Side-chain replacements in a minibinder against a Strongyloidea WD domain protein

An arginine in a serine-rich loop is the most distinctive residue of the site examined here. The loop belongs to a WD domain, G-beta repeat protein from Strongyloidea, and the site extends from it to a β-strand flanked by two glutamates. The binder was a 69-residue miniprotein built largely of strands.

Target sequence: MSQMFSDVFGEVLCAKASPFESSIILVGFSSGCLALYRLGQLNPATVLTPPSSSRKPVSSVEWSPISQSIMYSLHGYSRLLVWDLSMGRTPLAVNDLSQQIPARVVNTCIWLQKSENPSRSGIAYLALGLSSGKVEVHALETARAKKEGNLLSTLKALDE

Starting binder sequence: GEREVLYVIYGNRVFRIELEEDDLESISDIEVVEEDDGTVYIKFYNDDDDRFIVVRIEDGDNSYEIEYE

Backbone model:
């Protein structure tokens, strides 16, 4: 199956389906924009435009493994943006990793380390593959990371 | 035991801490609490001990203390 994406945002650099709703695809573009597409639809369900300082190619995107509305995007190999669709189309946070990491971040991997205790939610980890050949592991914590949400209803609410 | 580096991303901040390898294998939840004076507590729940590992970081400080609660 093939999916067409608008070239007005530049080249598609990365794409990942939601682990909660597999018909929803998060796409990162060379322009620095992100878009959410439903499979089979030509037009995006929503477009996310980063702040001007972060309008650099989106080399990686990740969905939170815990919260349906939370996503991460890597811009310019050094800026990690956190998005919460339940809060709107502007980033919840911007992290300039170049202040701590002297190498470019070239790849990412996100996963949930589940707890044996069912009352605990686990820890979401983000592994950063560096141009130096090293891997850094980051624990992820945001105020919204553990909240339940429905991705489809969140996307509908963004349309007014 | 051996200490390993763990980074923690919280909002616009990234913290670098070192935990013992055994602690890293047993933590299963995380909470970050910021105080009004800028002090940050990073709390990890330890499944093995049923208690928290608490990392205390003062505002503007590049060092930290670890306590067990």
């Amino acid at each position: 199956m093939s999916q067409m994406f608008s070239d007005v945002f530049g080249e598609v650099l990365c794409a990942k389906a939601s682990p909660f709703e597999s018909s929803i695809i998060l796409v990162g573009f060379s322009s620095g924009c992100l878009a959410l597409y439903r499979l089979g639809q030509l037009n995006p369900a929503t477009v996310l435009t980063p702040p001007s300082s972060s309008r650099k190619p989106v080399s990686s995107v990740e969905w939170s493994p815990i919260s349906q509305s939370i996503m991460y995007s890597l811009h310019g190999y050094s800026r990690l943006l956190v998005w919460d669709l339940s809060m709107g189309r502007t980033p919840l946070a911007v992290n300039d990793l170049s202040q701590q990491i002297p190498a470019r971040v070239v790849n990412t991997c996100i996963w949930l380390q589940k707890s044996e205790n069912p009352s605990r939610s686990g820890i979401a980890y983000l592994a950063l593959g560096l141009s130096s050949g090293k891997v850094e592991v980051h624990a992820l914590e945001t105020a919204r990371a553990k909240k339940e949400g429905n991705l489809l209803s969140t996307l509908k609410a963004l349309d007014e | 035991g051996e200490r390993e580096v763990l980074y923690v991303i919280y909002g616009n901040r990234v913290f670098r801490i070192e935990l013992e390898e055994d602690d890293l294998e047993s933590i299963s939840d995380i909470e970050v609490v910021e105080e009004d004076d800028g002090t940050v507590y990073i709390k990890f729940y330890n499944d093995d001990d049923d208690r928290f590992i608490v990392v205390r970081i003062e505002d503007g400080d590049n060092s930290y203390e670890i306590e067990y609660e």

Nothing here was measured: the structures were computed, and every effect on binding is a judgment drawn from how a structure prediction model rated the interface.

In the starting complex, binder Y7 and I9 paired their first strand with target V137, A139 and E141 through backbone hydrogen bonds. The turn that followed lay against target A93 to N95. Binder residues 27 to 30, together with Y45 and D47, met the stretch from S115 to I123, which holds the arginine, R120. Each variant carried one replacement and was compared with the reference, the best design up to that point.

1. D29Q, in the binder's third strand, brought a large predicted loss. The aspartate had lain against target R120, forming a salt bridge with it and a hydrogen bond to S121. Glutamine is longer and uncharged, and with it the model could no longer place the binder confidently. The missing charge may have been responsible, although the extra length could also have mattered.

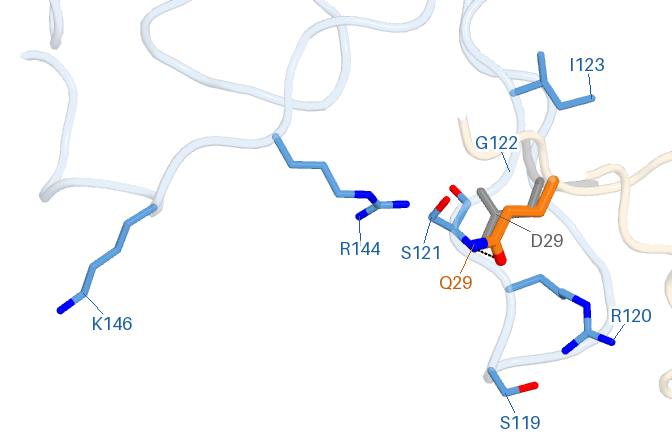
D29Q near target R120, S121 and G122, with the old side chain in gray, the new one in orange and target residues in blue. In every panel, a dashed line is a polar contact in that particular model; the discussion ignores those that don't recur across predictions.

2. Y7I, in the first strand, made the binder much less likely to bind, by the model. The tyrosine had rested on target E136 and H138 and hydrogen-bonded to E136, while its backbone paired with V137 and A139. No reliable complex emerged with isoleucine. That residue suits a strand, but it probably lacked the reach and polar tip needed to engage these two side chains.

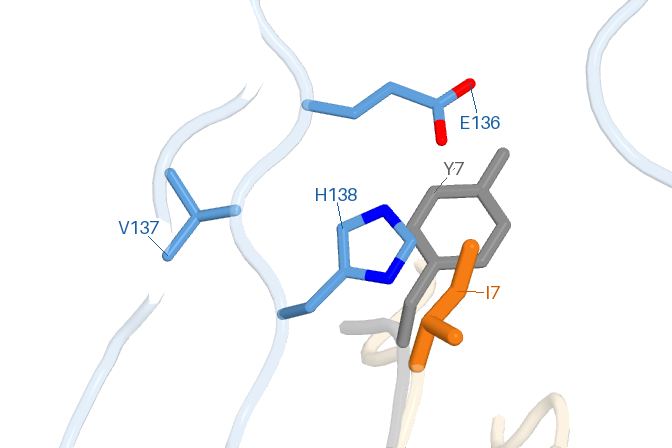
Y7I beside target E136, V137 and H138.

3. With N12A, in the turn after the first strand, the model predicted a loss. The asparagine had sat against target A93 and hydrogen-bonded to the backbone of V94, whereas alanine only grazed A93 to N95. The backbone bond between binder Y7 and target V137 also disappeared. Alanine can form no side-chain hydrogen bond and may have been less comfortable in the turn.

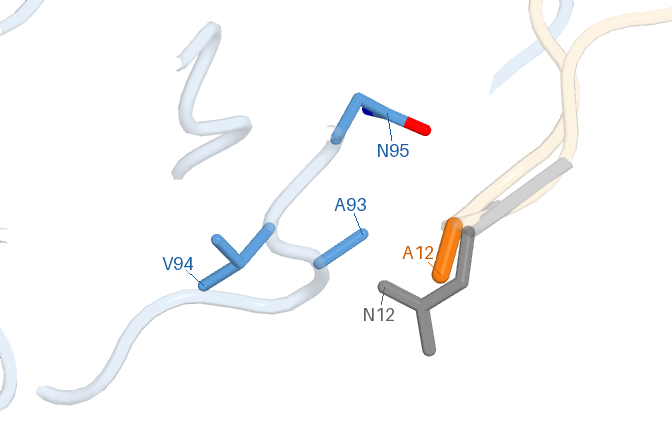
N12A next to target A93, V94 and N95.

4. R13K, in the second strand, left the prediction essentially unchanged. A backbone hydrogen bond from this position to target N95 gave way to a glancing contact. Lysine preserved the positive charge, and neither that bond nor the arginine's guanidinium group appeared to be essential.

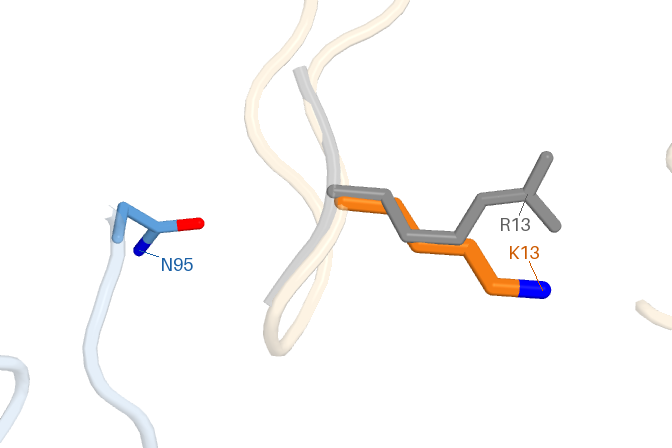
R13K with target N95.

5. N12S was about as likely to bind as the reference, by the model. Like alanine, serine gave up the asparagine's contact with target A93 and its bond to V94, and binder Y7 again lost its pairing with V137. The contacts therefore did not explain why the two replacements fared differently. A small polar residue may simply have suited the turn better than alanine did.

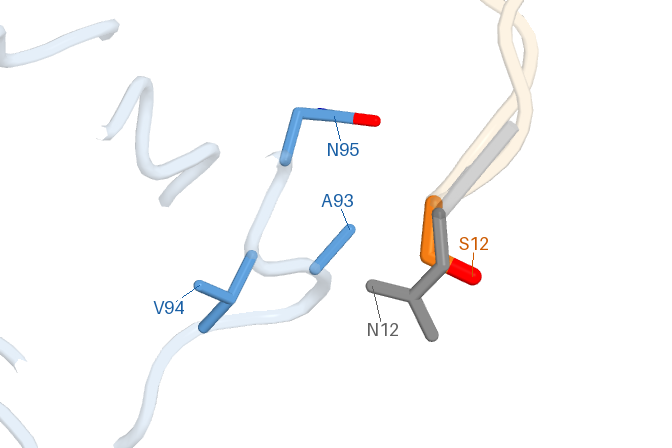
N12S alongside target A93, V94 and N95.

6. A large predicted loss followed F44R, in the fourth strand. The phenylalanine had made only marginal contact with target I123, yet the arginine variant had no dependable docked position. So light a contact seemed an insufficient explanation. The ring may have supported the binder's own hydrophobic core, where a charge would be costly.

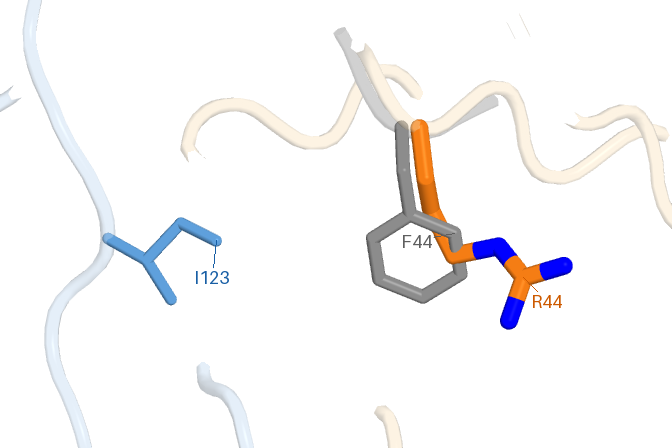
F44R in the vicinity of target I123.

7. F52M, in the fifth strand, was less likely to bind, according to the model. The phenylalanine had just brushed target R120, and with methionine the binder's placement became uncertain. The contacts offered little explanation, though a rigid ring may have braced this part of the binder better than a flexible chain.

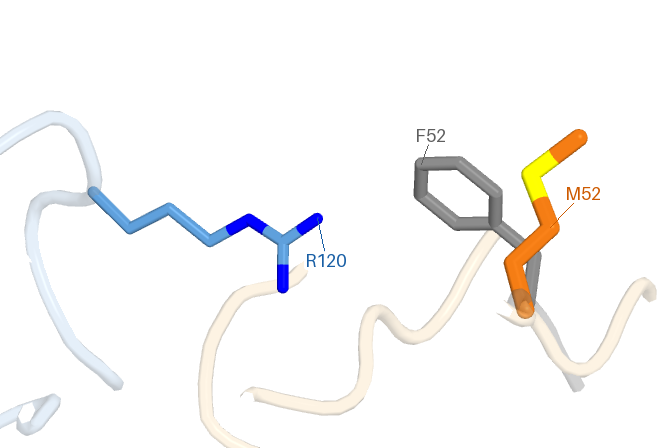
F52M near target R120.

8. I30M, in the third strand, produced a large predicted gain. Isoleucine had touched target I123 and E141; methionine kept both contacts and reached A139 as well. Binder F52 also settled against R120. The longer, unbranched side chain plausibly filled the space between I123 and the target's paired strand more completely. This variant became the reference.

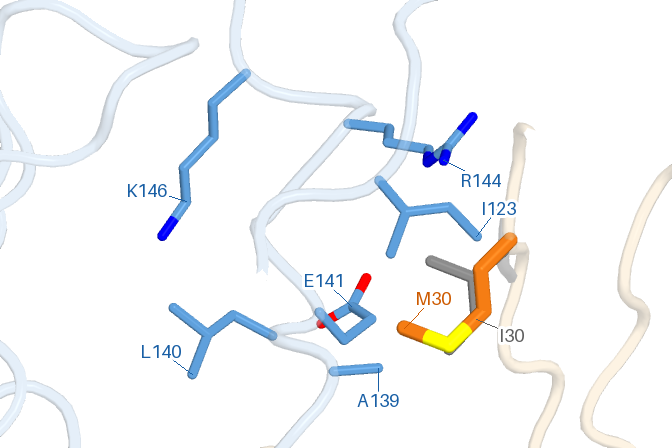
I30M among target I123, A139, L140 and E141.

9. For Y45T, in the fourth strand, the result was a predicted loss. Threonine still touched target R120, as tyrosine had, but the surrounding contacts shifted. Binder D29 lost its salt bridge to R120, F52 lost its contact with the same arginine, and S28 no longer hydrogen-bonded to target S115. A new salt bridge from binder D50 to R120 evidently did not compensate. The broad ring may have held the arginine where several binder residues could meet it.

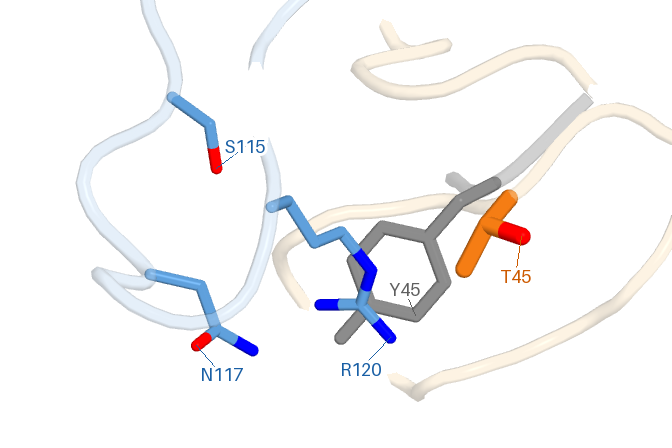
Y45T facing target S115, N117 and R120.

10. I9M, in the first strand, made binding more likely, by the model. Methionine retained the isoleucine's contacts with target H138 and L140 and its backbone bonds to A139 and E141, and it extended to L80 and N95. That added reach apparently outweighed the loss of the backbone bonds from binder R13 to target N95 and from binder S28 to target G122, as well as the contact of binder F52 with R120. The reference now carried both I30M and I9M.

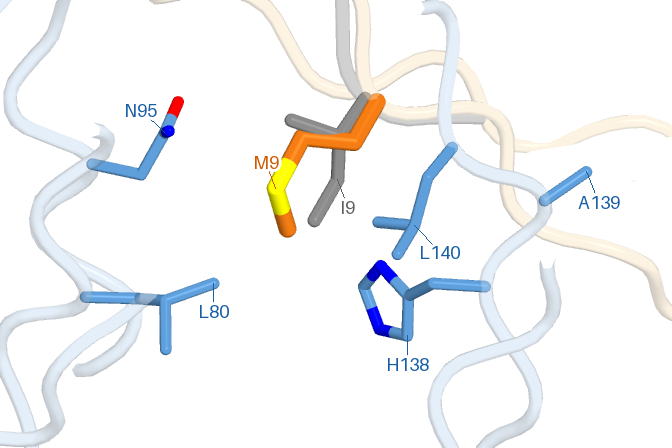
I9M surrounded by target L80, N95, H138 and L140.

11. S26N, in the binder's helix, had no appreciable predicted effect. Neither serine nor asparagine made lasting contact with the target, as was consistent with an exchange of small polar residues outside the interface.

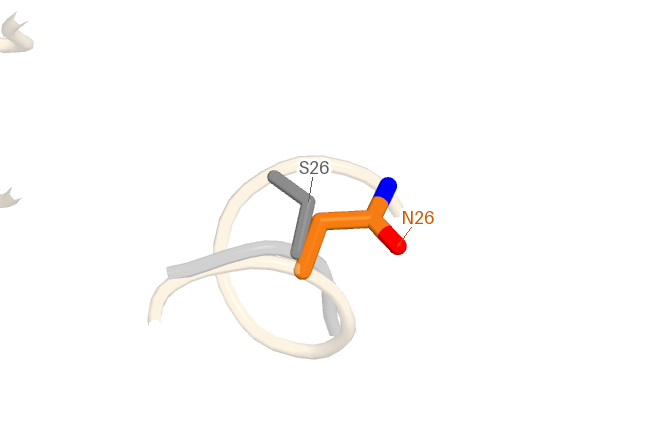
S26N, with no target residue near enough to be drawn.

12. The model rated D48Y, in a binder loop, about level with the reference. Neither side chain engaged the target steadily. Elsewhere, binder S28 regained its backbone bond to target G122, and binder D47 no longer sat close to the like-charged E116. Both shifts looked favorable, but they brought no predicted gain, and the replacement was not retained.

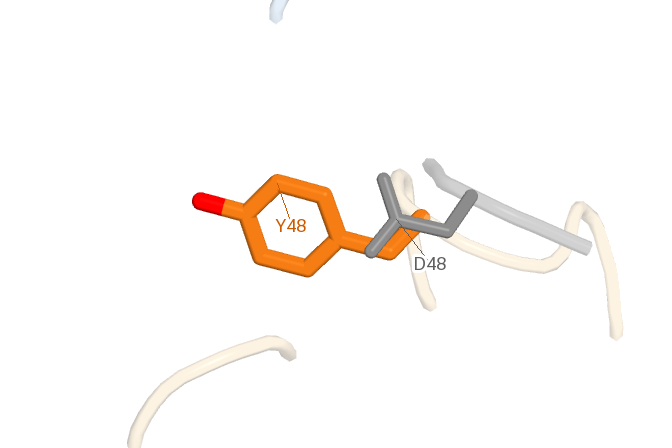
D48Y, which has no target residue within drawing range.

13. S28P, at the start of the third strand, left the binder far less likely to bind, by the model. Serine had rested against target S115, and the proline variant could not be docked with confidence. Proline lacks an amide hydrogen and restricts the backbone, so it may have distorted the segment presenting binder D29 and M30. The bond to target G122 was already absent from the reference, so its removal could not account for the result.

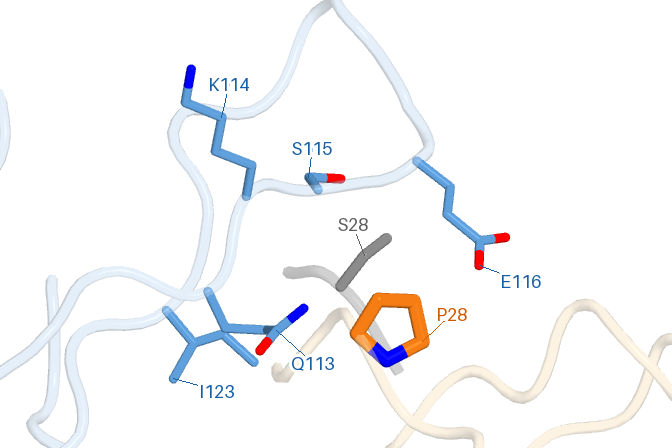
S28P near target Q113, S115, E116 and I123.

14. Y7K resulted in a predicted loss. The tyrosine had lain across target E136, V137 and H138. Lysine formed a salt bridge with E136 and a hydrogen bond to Q100 and still touched H138, while binder V14 gained contacts with Q100 and H138. However, the backbone pairing with V137 was lost, and binder L6 came away from target Y125, V137 and A139. Taken with Y7I, this suggested that the aromatic ring helped seat this end of the strand in a way that neither an aliphatic group nor a complementary charge reproduced.

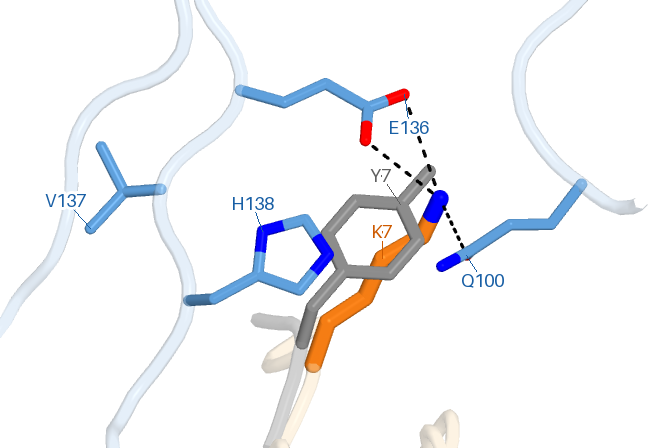
Y7K with target Q100, E136, V137 and H138.

15. V8E, in the first strand, caused a large predicted loss. Valine had scarcely touched target A139, and the glutamate variant yielded no trustworthy complex. Because strand side chains alternate in direction, this one shared a face with binder L6 and Y10. A charge there may have been partly buried or may have unsettled the paired strand.

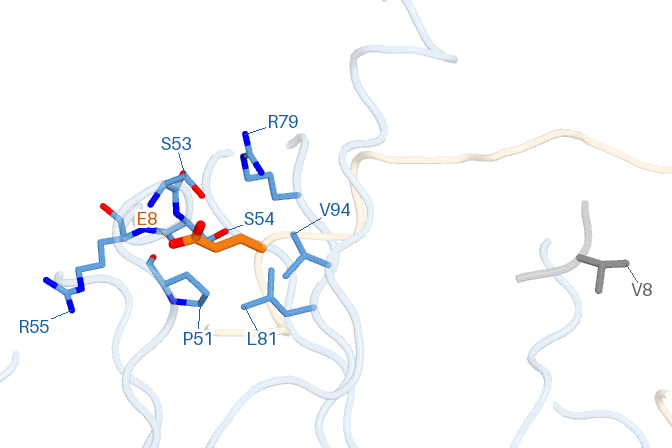
V8E laid onto the pose of the earlier design, with target residues including R55, R79, L81 and V94.

16. V32F, in the third strand, registered as neither a predicted gain nor a loss. Phenylalanine lay against target E141 just as valine had. Binder G11 switched its backbone hydrogen bond from target N95 to E141, and binder M9 lost contact with N95. The position seemed to have room for a larger hydrophobic group without profiting from it, and valine was kept.

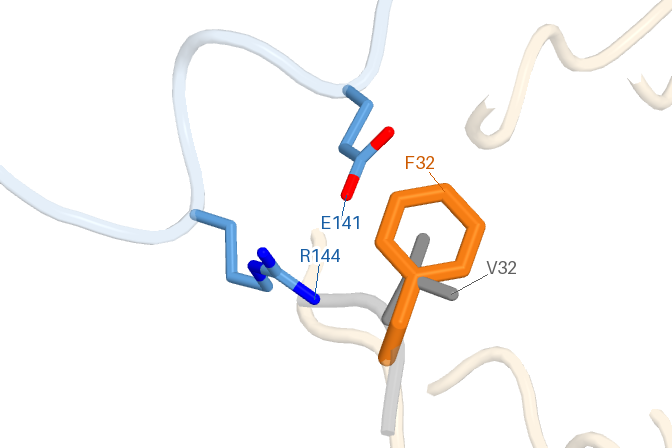
V32F beside target E141 and R144.

The best design overall was variant 10, which combined I30M and I9M. The model placed it confidently and judged it much more likely to bind than the starting binder.

Final binder sequence: GEREVLYVMYGNRVFRIELEEDDLESISDMEVVEEDDGTVYIKFYNDDDDRFIVVRIEDGDNSYEIEYE

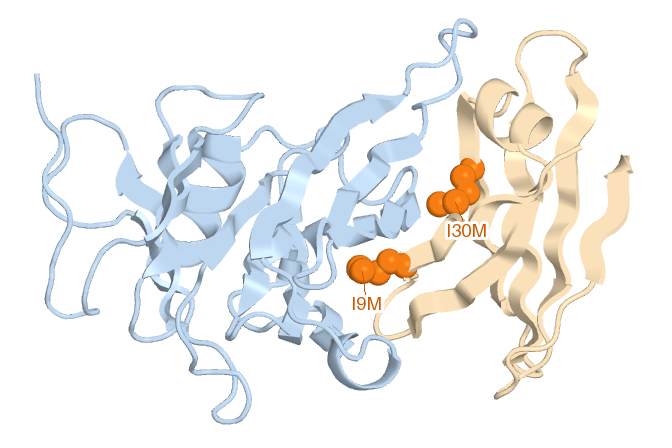
The final complex, with the target in pale blue, the binder in pale orange and the side chains that differ from the start as orange spheres.

The predictions favored a binder that paired its first strand with target V137 to E141 and placed long, flexible hydrophobic side chains beside that pairing. Methionine was preferred to isoleucine at binder position 9, where it reached target L80, N95, H138 and L140, and especially at position 30, where it met I123, A139 and E141. Tyrosine was favored at position 7, over target E136 and H138, with neighboring L6 resting on Y125, V137 and A139. Around target R120, the model preferred aspartate at binder position 29 and aromatic rings at 45 and 52. Position 12 accepted either asparagine or serine, and positions 13, 26, 32 and 48 tolerated the one replacement tried at each.

The predictions argued against charges in place of binder V8 or F44, proline at 28, alanine at 12, and the removal of the ring at 7, 45 or 52. They also cautioned against judging a residue by its target contacts alone, since V8 and F44 hardly met the target and yet their replacement brought large predicted losses.